Biochemist: Which surface of the target, an AAA-ATPase from Bongovirus, does this minibinder cover? Here are the two chains.

Target: MTVTNCVEPESKPRRLTIMGDRMAGKTHHLLDIAVDNAERGKLVLFDCSTVPLMAYTYDRCVREHARFGWPDSRAIKCLDGAREILFESGGKIIFNAGTAYVRRYSGPVDVHLIDDTDVDARADTELVIRSVLR

Starting binder: QDPVRIYRDEDGDFVLEFSDEGDSMLFYRAVSLFVVLQNDSEDPEKDEKLIELFQFYMRRYLRRRRRRR

A model of the two together, with the target as the first chain:
Amino acid sequence: MTVTNCVEPESKPRRLTIMGDRMAGKTHHLLDIAVDNAERGKLVLFDCSTVPLMAYTYDRCVREHARFGWPDSRAIKCLDGAREILFESGGKIIFNAGTAYVRRYSGPVDVHLIDDTDVDARADTELVIRSVLR
Amino acid sequence: QDPVRIYRDEDGDFVLEFSDEGDSMLFYRAVSLFVVLQNDSEDPEKDEKLIELFQFYMRRYLRRRRRRR
Repeated sequence: MTVTNCVEPESKPRRLTIMGDRMAGKTHHLLDIAVDNAERGKLVLFDCSTVPLMAYTYDRCVREHARFGWPDSRAIKCLDGAREILFESGGKIIFNAGTAYVRRYSGPVDVHLIDDTDVDARADTELVIRSVLR
Repeated sequence: QDPVRIYRDEDGDFVLEFSDEGDSMLFYRAVSLFVVLQNDSEDPEKDEKLIELFQFYMRRYLRRRRRRR
């Protein structure tokens, strides 16, 4: 049975929940994972609970990027409320708010990071990590 | 006590629970280790050894890390 090995698997995503209290730094760690994956050419969807928190988290990511000397990325604010960071690798981080009124990114996603919100995990990804407040 | 715990929730999903004593390096090592273990498993949902393997390697890492302090 060798034929099936030629197809890029539409495998179920690997799922992981990380749990801890507010002081455990879950958002900081998810941002580090997002940047690491985007630097490797991956498309990362980062879901936040509200629009203000999404904007704050995006700004925080941009600050940490500049602070750590990652000169090969470019930050973009989109008209539909989403914010993106484009990496020279071809990777990208898309920040989204998981409210009913904010348009959710519907295109391909390699990594789905869900920070303390009840957004449904994307089934068409390779990795899903959800943070939960303990 | 252990700064990171691993277990399955009611739905069978893996949970990494970090204590207040966790730091960014611990977080990266734990998540990276578990992703590798999942990738090496043919059926992670049914692999009863994943938690044991995670605990084994994680405790080895923590022991080595303490010696450097």

Structural biologist: It covers an exposed strand, target R14 to M19, and the neighbouring helix face around H29, D32 and I33. The binder's second strand pairs with the target strand, and its first helix lies against the target helix. Every structure and outcome here comes from computation, not from an assay.

Biochemist: Is the M25V mutant a stronger binder than the parent sequence, or a weaker one?

Structural biologist: Neither; it is predicted to bind equivalently. Position 25 is in the binder's first helix, where neither methionine nor valine makes steady contact with the target. The parent sequence stays.

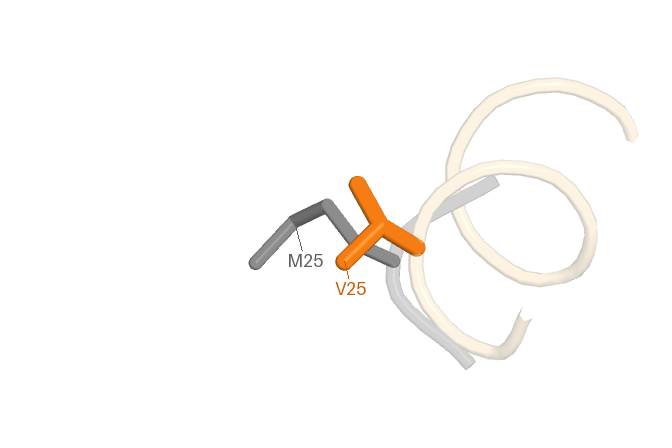
Binder edit M25V, with no target residue near enough to draw; close-ups show the old side chain in gray, the new in orange and target residues in blue. Each close-up shows one of several predicted models, with close polar atoms joined by dashes; a bond that most other predictions lack is treated as absent in the text.

Biochemist: What does I51V do to complex formation?

Structural biologist: It is predicted to leave it unaffected. The edit trims a methyl group in the binder's second helix, and neither side chain engages the target. It is not kept.

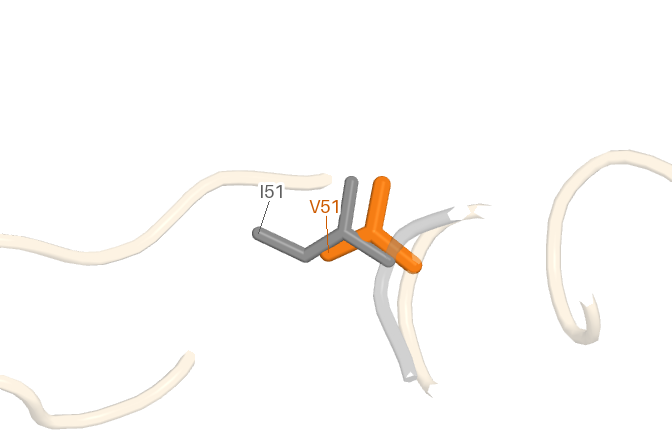
Binder edit I51V, with no target residue in range.

Biochemist: Is binding worse or better with F18K and F34W?

Structural biologist: Worse, in the prediction, with no reliable placement of the binder. Binder F18 rests against target I18, and binder F34 against target L16. A charge or a bulkier ring could disturb these hydrophobic contacts, but the pair cannot be separated. Both are dropped.

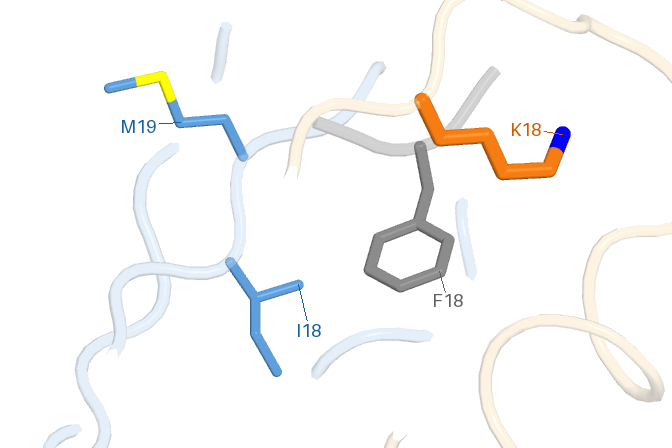
Binder edit F18K beside target I18 and M19.

Biochemist: Is D43H an improvement or a regression?

Structural biologist: Neither; it is predicted to perform on par. The aspartate, in a binder loop, only grazes target K12, and histidine finds no lasting partner. The parent sequence stands.

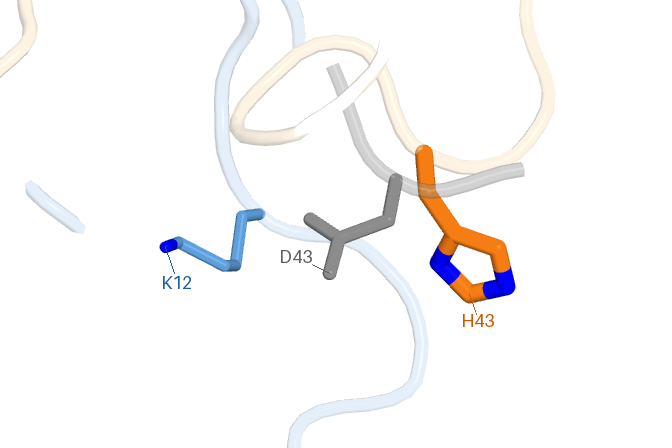
Binder edit D43H near target K12.

Biochemist: Is D20G harmful or helpful?

Structural biologist: Neither, by the prediction. Binder D20 sits in a loop near the like charge of target D21. Glycine removes that pairing, but some helix packing is lost elsewhere, so any relief may be small or offset. It is not adopted.

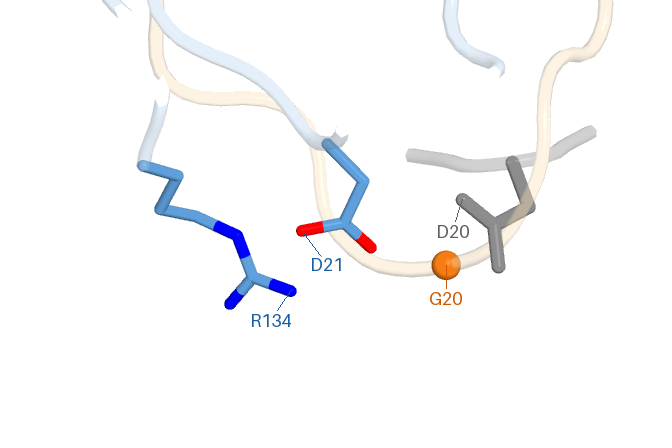
Binder edit D20G with target D21 and R134.

Biochemist: Do L16T, F18Q, Y28K and F34V together make a stronger binder or a weaker one?

Structural biologist: A weaker one is predicted, with no dependable binding geometry. In the parent sequence, binder L16 and F34 touch target L16, F18 touches target I18, and Y28 meets target D32 and I33. Stripping so much hydrophobic surface plausibly undermines the interface, though no single edit can be blamed. None is kept.

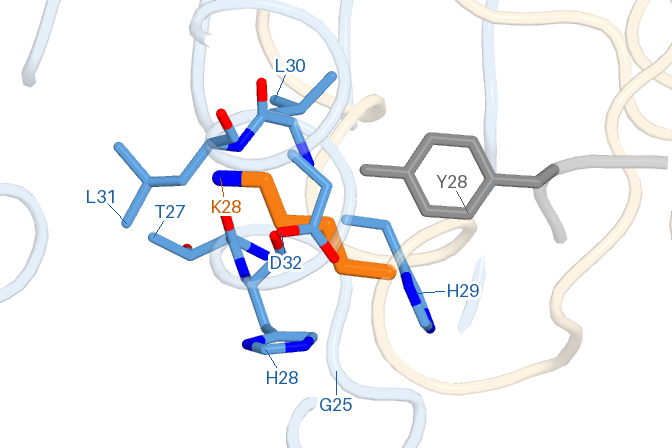
Binder edit Y28K, overlaid on the earlier design's pose, with target residues including H28, H29 and D32.

Biochemist: What happens to complex formation with F14P?

Structural biologist: It is predicted to be favoured. Binder F14, in the pairing strand, offered only a backbone hydrogen bond to target T17. Proline keeps that bond and nestles against target R15 and L16, while binder Q38 gains hydrogen bonds to target R14 and R15. Proline often disrupts strands, but here its rigid ring may hold the backbone in a suitable shape. This mutant becomes the parent sequence.

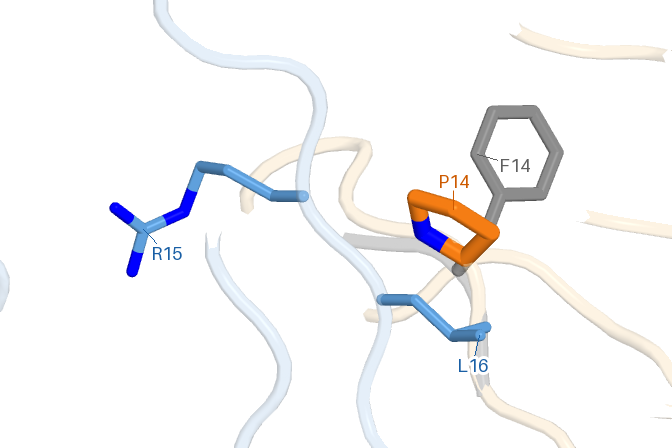
Binder edit F14P against target R15 and L16.

Biochemist: Is binding worse or better with P14V?

Structural biologist: Far worse, as modelled, and the binder no longer docks convincingly. Valine is similar in size and normally suits strands, so proline's fit against target R15 and L16 probably depends on its ring. Proline stays.

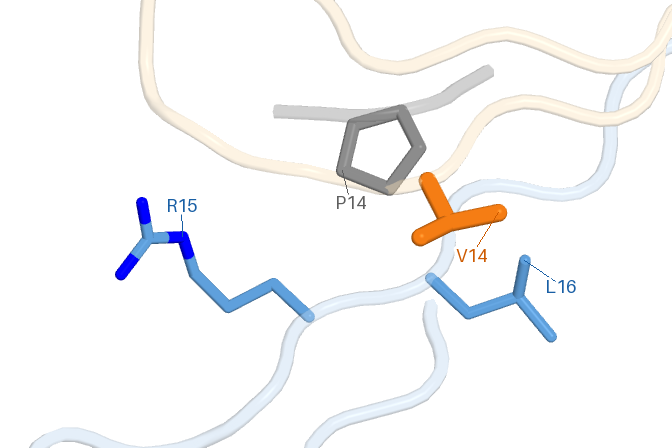
Binder edit P14V beside target R15 and L16.

Biochemist: Are D13E and G22W an improvement or a regression?

Structural biologist: A predicted regression, with the binder's position left uncertain. Binder D13 forms a salt bridge with target R15, while G22 sits in a loop without steady target contact. Glutamate preserves the charge, whereas tryptophan might strain the loop, but this mutant cannot tell those effects apart. Both are discarded.

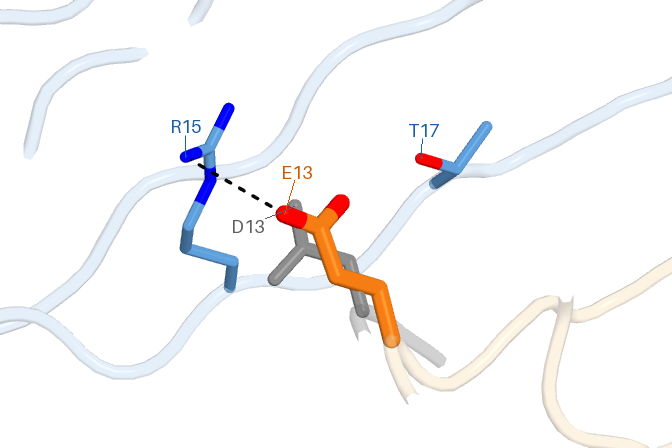
Binder edit D13E near target R15 and T17.

Biochemist: Is the combination S19N, Y28R, V36H and Q38Y harmful or helpful?

Structural biologist: Very helpful, according to the prediction, and the binder shifts on the target. In the parent sequence, binder Y28 only brushes target H29. Arginine there forms a salt bridge with target D32, hydrogen-bonds to H28 and lies against H28 and H29, so its length and charge seem well suited to this polar patch.

Further along the binder helix, H36 hydrogen-bonds to target R40, where valine had no partner. Y38 retains glutamine's contacts with target R14 and R15, and N19, like serine, makes no steady contact. Binder V35 also gains target I33. The credit belongs to the set, and all four edits enter the parent sequence.

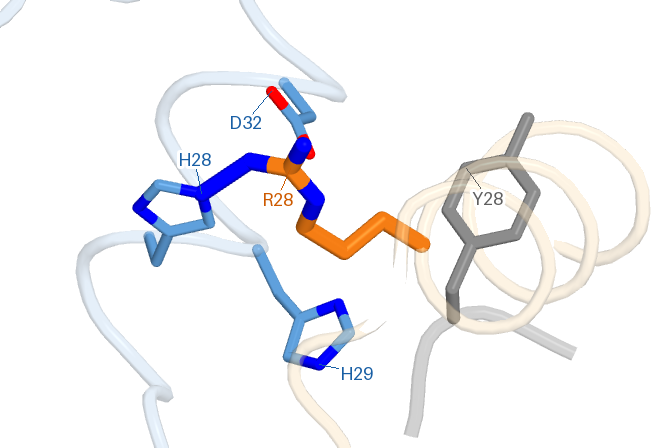
Binder edit Y28R with target H28, H29 and D32.

Biochemist: Do P14A, L16Y, D20N and F27I give a stronger binder or a weaker one?

Structural biologist: A much weaker one is predicted, with no trustworthy arrangement of the complex. Binder P14 and L16 both touch target L16 and pair with the target strand, F27 contacts target H29, and D20 skims target A24. Losing proline echoes P14V, and tyrosine could crowd the strand, but neither is tested alone. The set is rejected.

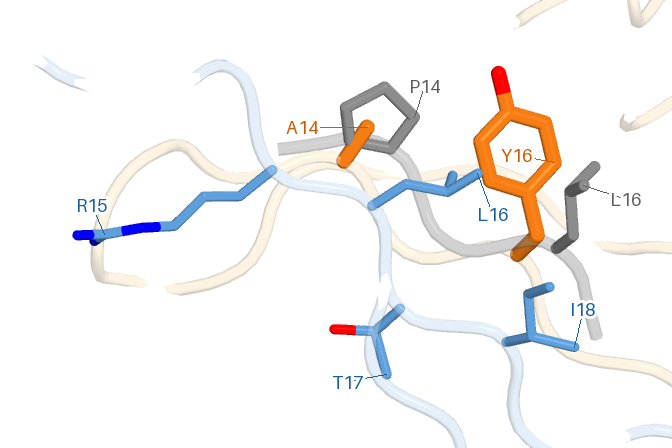
Binder edits L16Y and P14A along target R15, L16, T17 and I18.

Biochemist: How do D40M and Q55N affect complex formation?

Structural biologist: It is predicted to be favoured. Neither position, in the binder's first and second helices respectively, holds a target contact before or after. Binder L16 and F27 even lose some packing, so the contacts do not explain the gain. Both edits are carried forward.

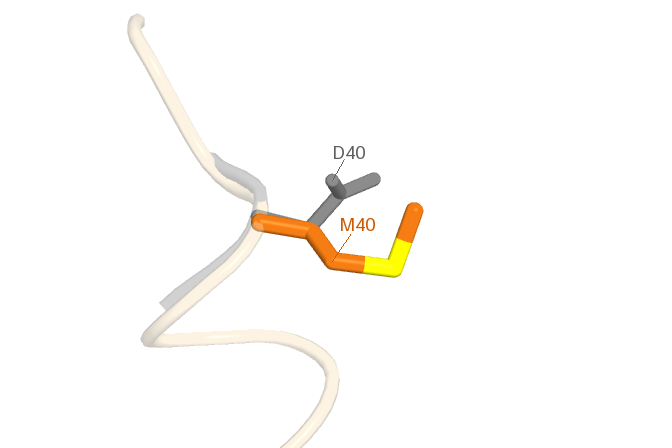
Binder edit D40M, with no target residue close enough to show.

Biochemist: Is binding worse or better with D13E alone?

Structural biologist: Neither; predicted binding is unchanged. Binder D13 now lies against target R15, and the longer glutamate adds a salt bridge without evident benefit. That casts suspicion on G22W in the earlier pair, although the parent sequence has since changed. Aspartate stays.

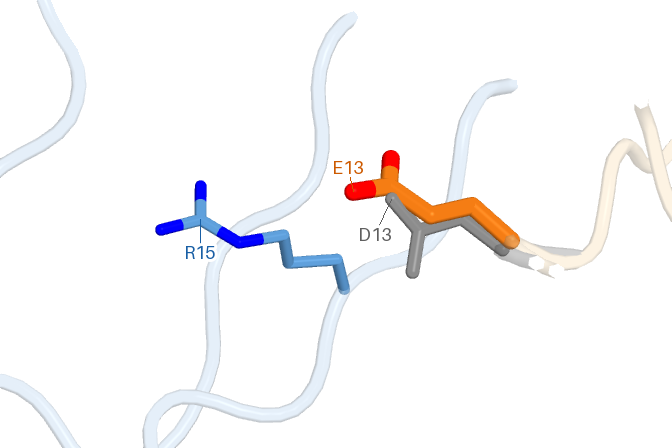
Binder edit D13E next to target R15.

Biochemist: Is F18Y an improvement or a regression?

Structural biologist: A large predicted regression. Binder F18 contacts target I18 and H29, whereas tyrosine lies against G20 and A24, keeping the backbone bond to M19. The binder shifts, its R28 loses the salt bridge to target D32, and its V35 leaves target I129. The added hydroxyl may be hard to accommodate between strand and helix. The edit is dropped.

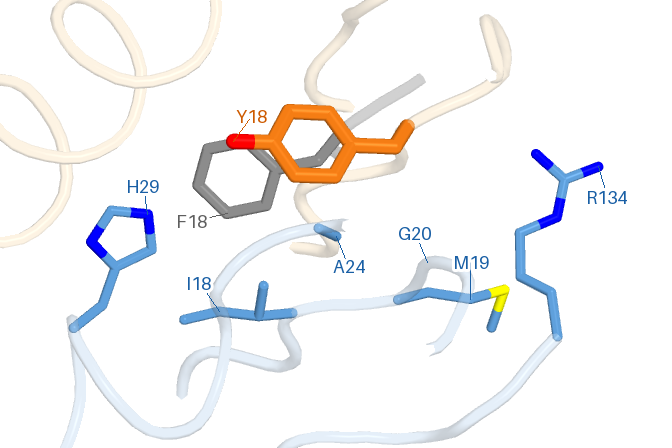
Binder edit F18Y among target I18, M19, G20, A24 and H29.

Biochemist: Are L16V and S24A harmful or helpful?

Structural biologist: Harmful, the prediction suggests. Valine keeps the binder strand's backbone bonds to target T17 and M19 and adds contact with target L16. In the binder loop, A24 gains a backbone hydrogen bond to target H29 that serine lacked. These added contacts do not account for the decline, and neither edit is retained.

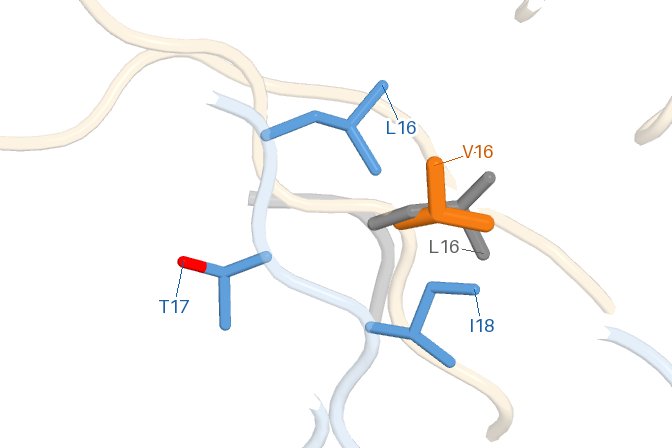
Binder edit L16V opposite target L16, T17 and I18.

Biochemist: Is the E42T mutant a stronger binder or a weaker one?

Structural biologist: Neither; equivalent binding is expected. This binder loop position has no steady target partner with either side chain, so its charge seems unimportant. The parent sequence is unchanged.

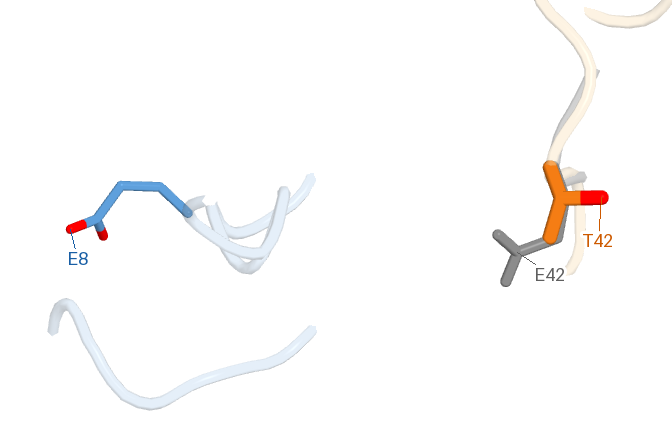
Binder edit E42T near target E8.

Biochemist: What does V35L do to complex formation?

Structural biologist: It is predicted to be disfavoured. Binder V35 fits against target I33 and I129. Leucine keeps I33 but trades I129 for L16 and H29, and the binder moves, breaking the salt bridge from its R28 to target D32 and the hydrogen bond from its N39 to target E126. The longer side chain may push the helix out of place. Valine stays.

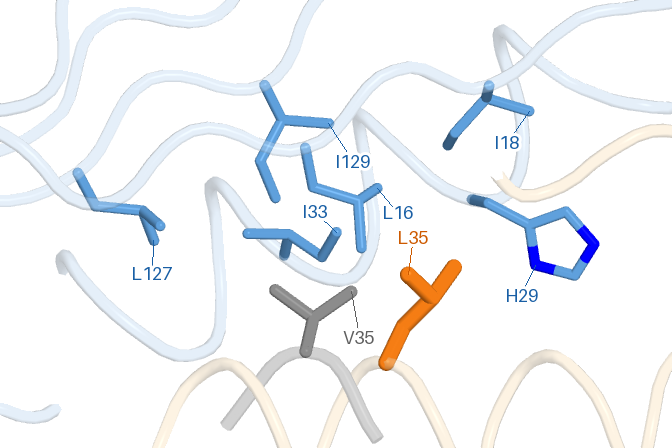
Binder edit V35L among target L16, H29, I33 and I129.

Biochemist: Is binding worse or better with F18A?

Structural biologist: Far worse, as computed. Alanine keeps the backbone bond to target M19 but loses the ring's contacts with I18 and H29. As with tyrosine, the binder shifts and its R28 parts from target D32. A methyl group is probably too small to support this junction, and the edit is rejected.

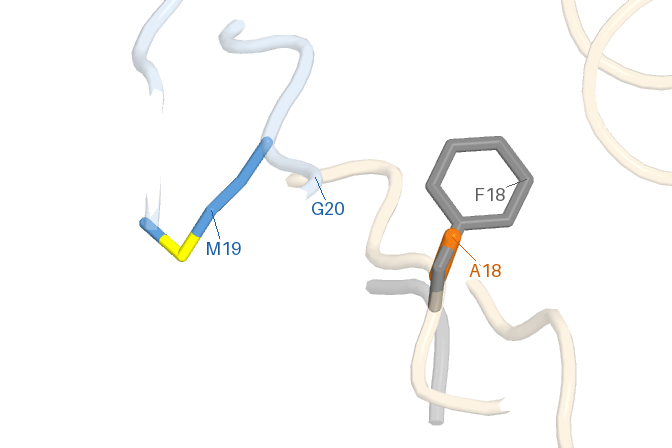
Binder edit F18A, with the old binder overlaid on the new pose, near target M19 and G20.

Biochemist: Is F18V an improvement or a regression?

Structural biologist: A predicted improvement. Valine gives up target I18 but keeps H29 and the backbone bond to M19, and adds A24. Binder R28 gains packing against target D32, and binder N39 against target E126. Taken with tyrosine and alanine, this suggests the site needs a nonpolar side chain of sufficient size, with compact, strand-favouring valine fitting better than phenylalanine. The edit is kept.

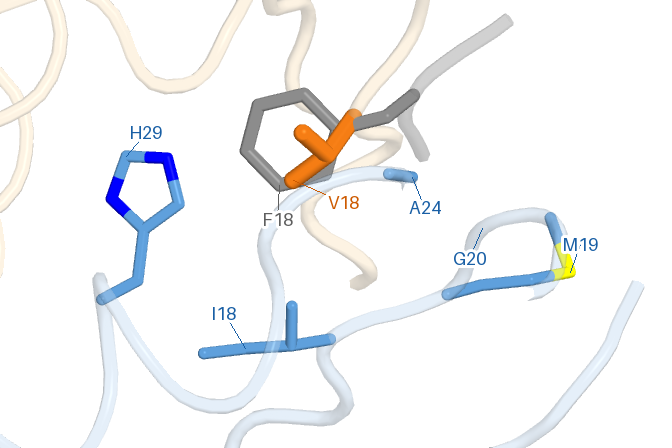
Binder edit F18V among target I18, M19, G20, A24 and H29.

Biochemist: Which design is best overall?

Structural biologist: That mutant, with a confidently modelled interface and far better predicted binding than the start. It carries F14P, F18V, S19N, Y28R, V36H, Q38Y, D40M and Q55N.

Final binder: QDPVRIYRDEDGDPVLEVNDEGDSMLFRRAVSLFVHLYNMSEDPEKDEKLIELFNFYMRRYLRRRRRRR

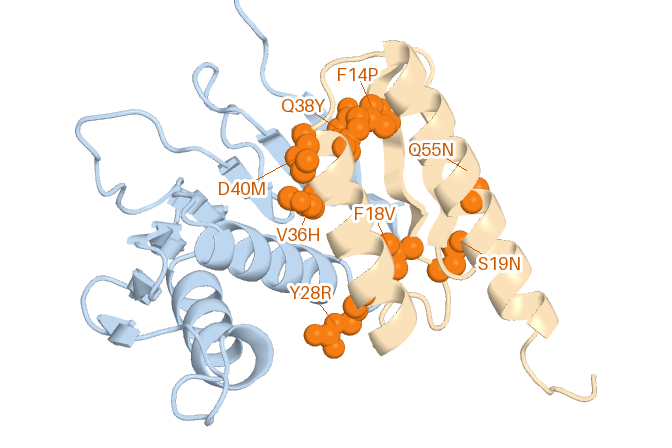
The whole final complex, with the target in pale blue, the binder in pale orange and side chains that differ from the start as orange spheres.

Biochemist: So what does this target want from a binder?

Structural biologist: The predictions favour a strand paired with target T17 and M19, with proline at binder position 14 and a compact hydrophobic residue at 18. The best design also keeps leucine at 16, and acidic residues at 13 and 17 facing target R15 and R134.

On the binder helix, they favour valine at 35 against target I33 and I129. Arginine at 28 for target D32, histidine at 36 for R40 and tyrosine at 38 beside R14 are supported only as a group, together with N19.

They argue against replacing P14, putting tyrosine or alanine at 18, lengthening 35, or stripping several hydrophobic contacts at once. An extra contact is no guarantee of better predicted binding, especially when the binder shifts and gives up the salt bridge to target D32.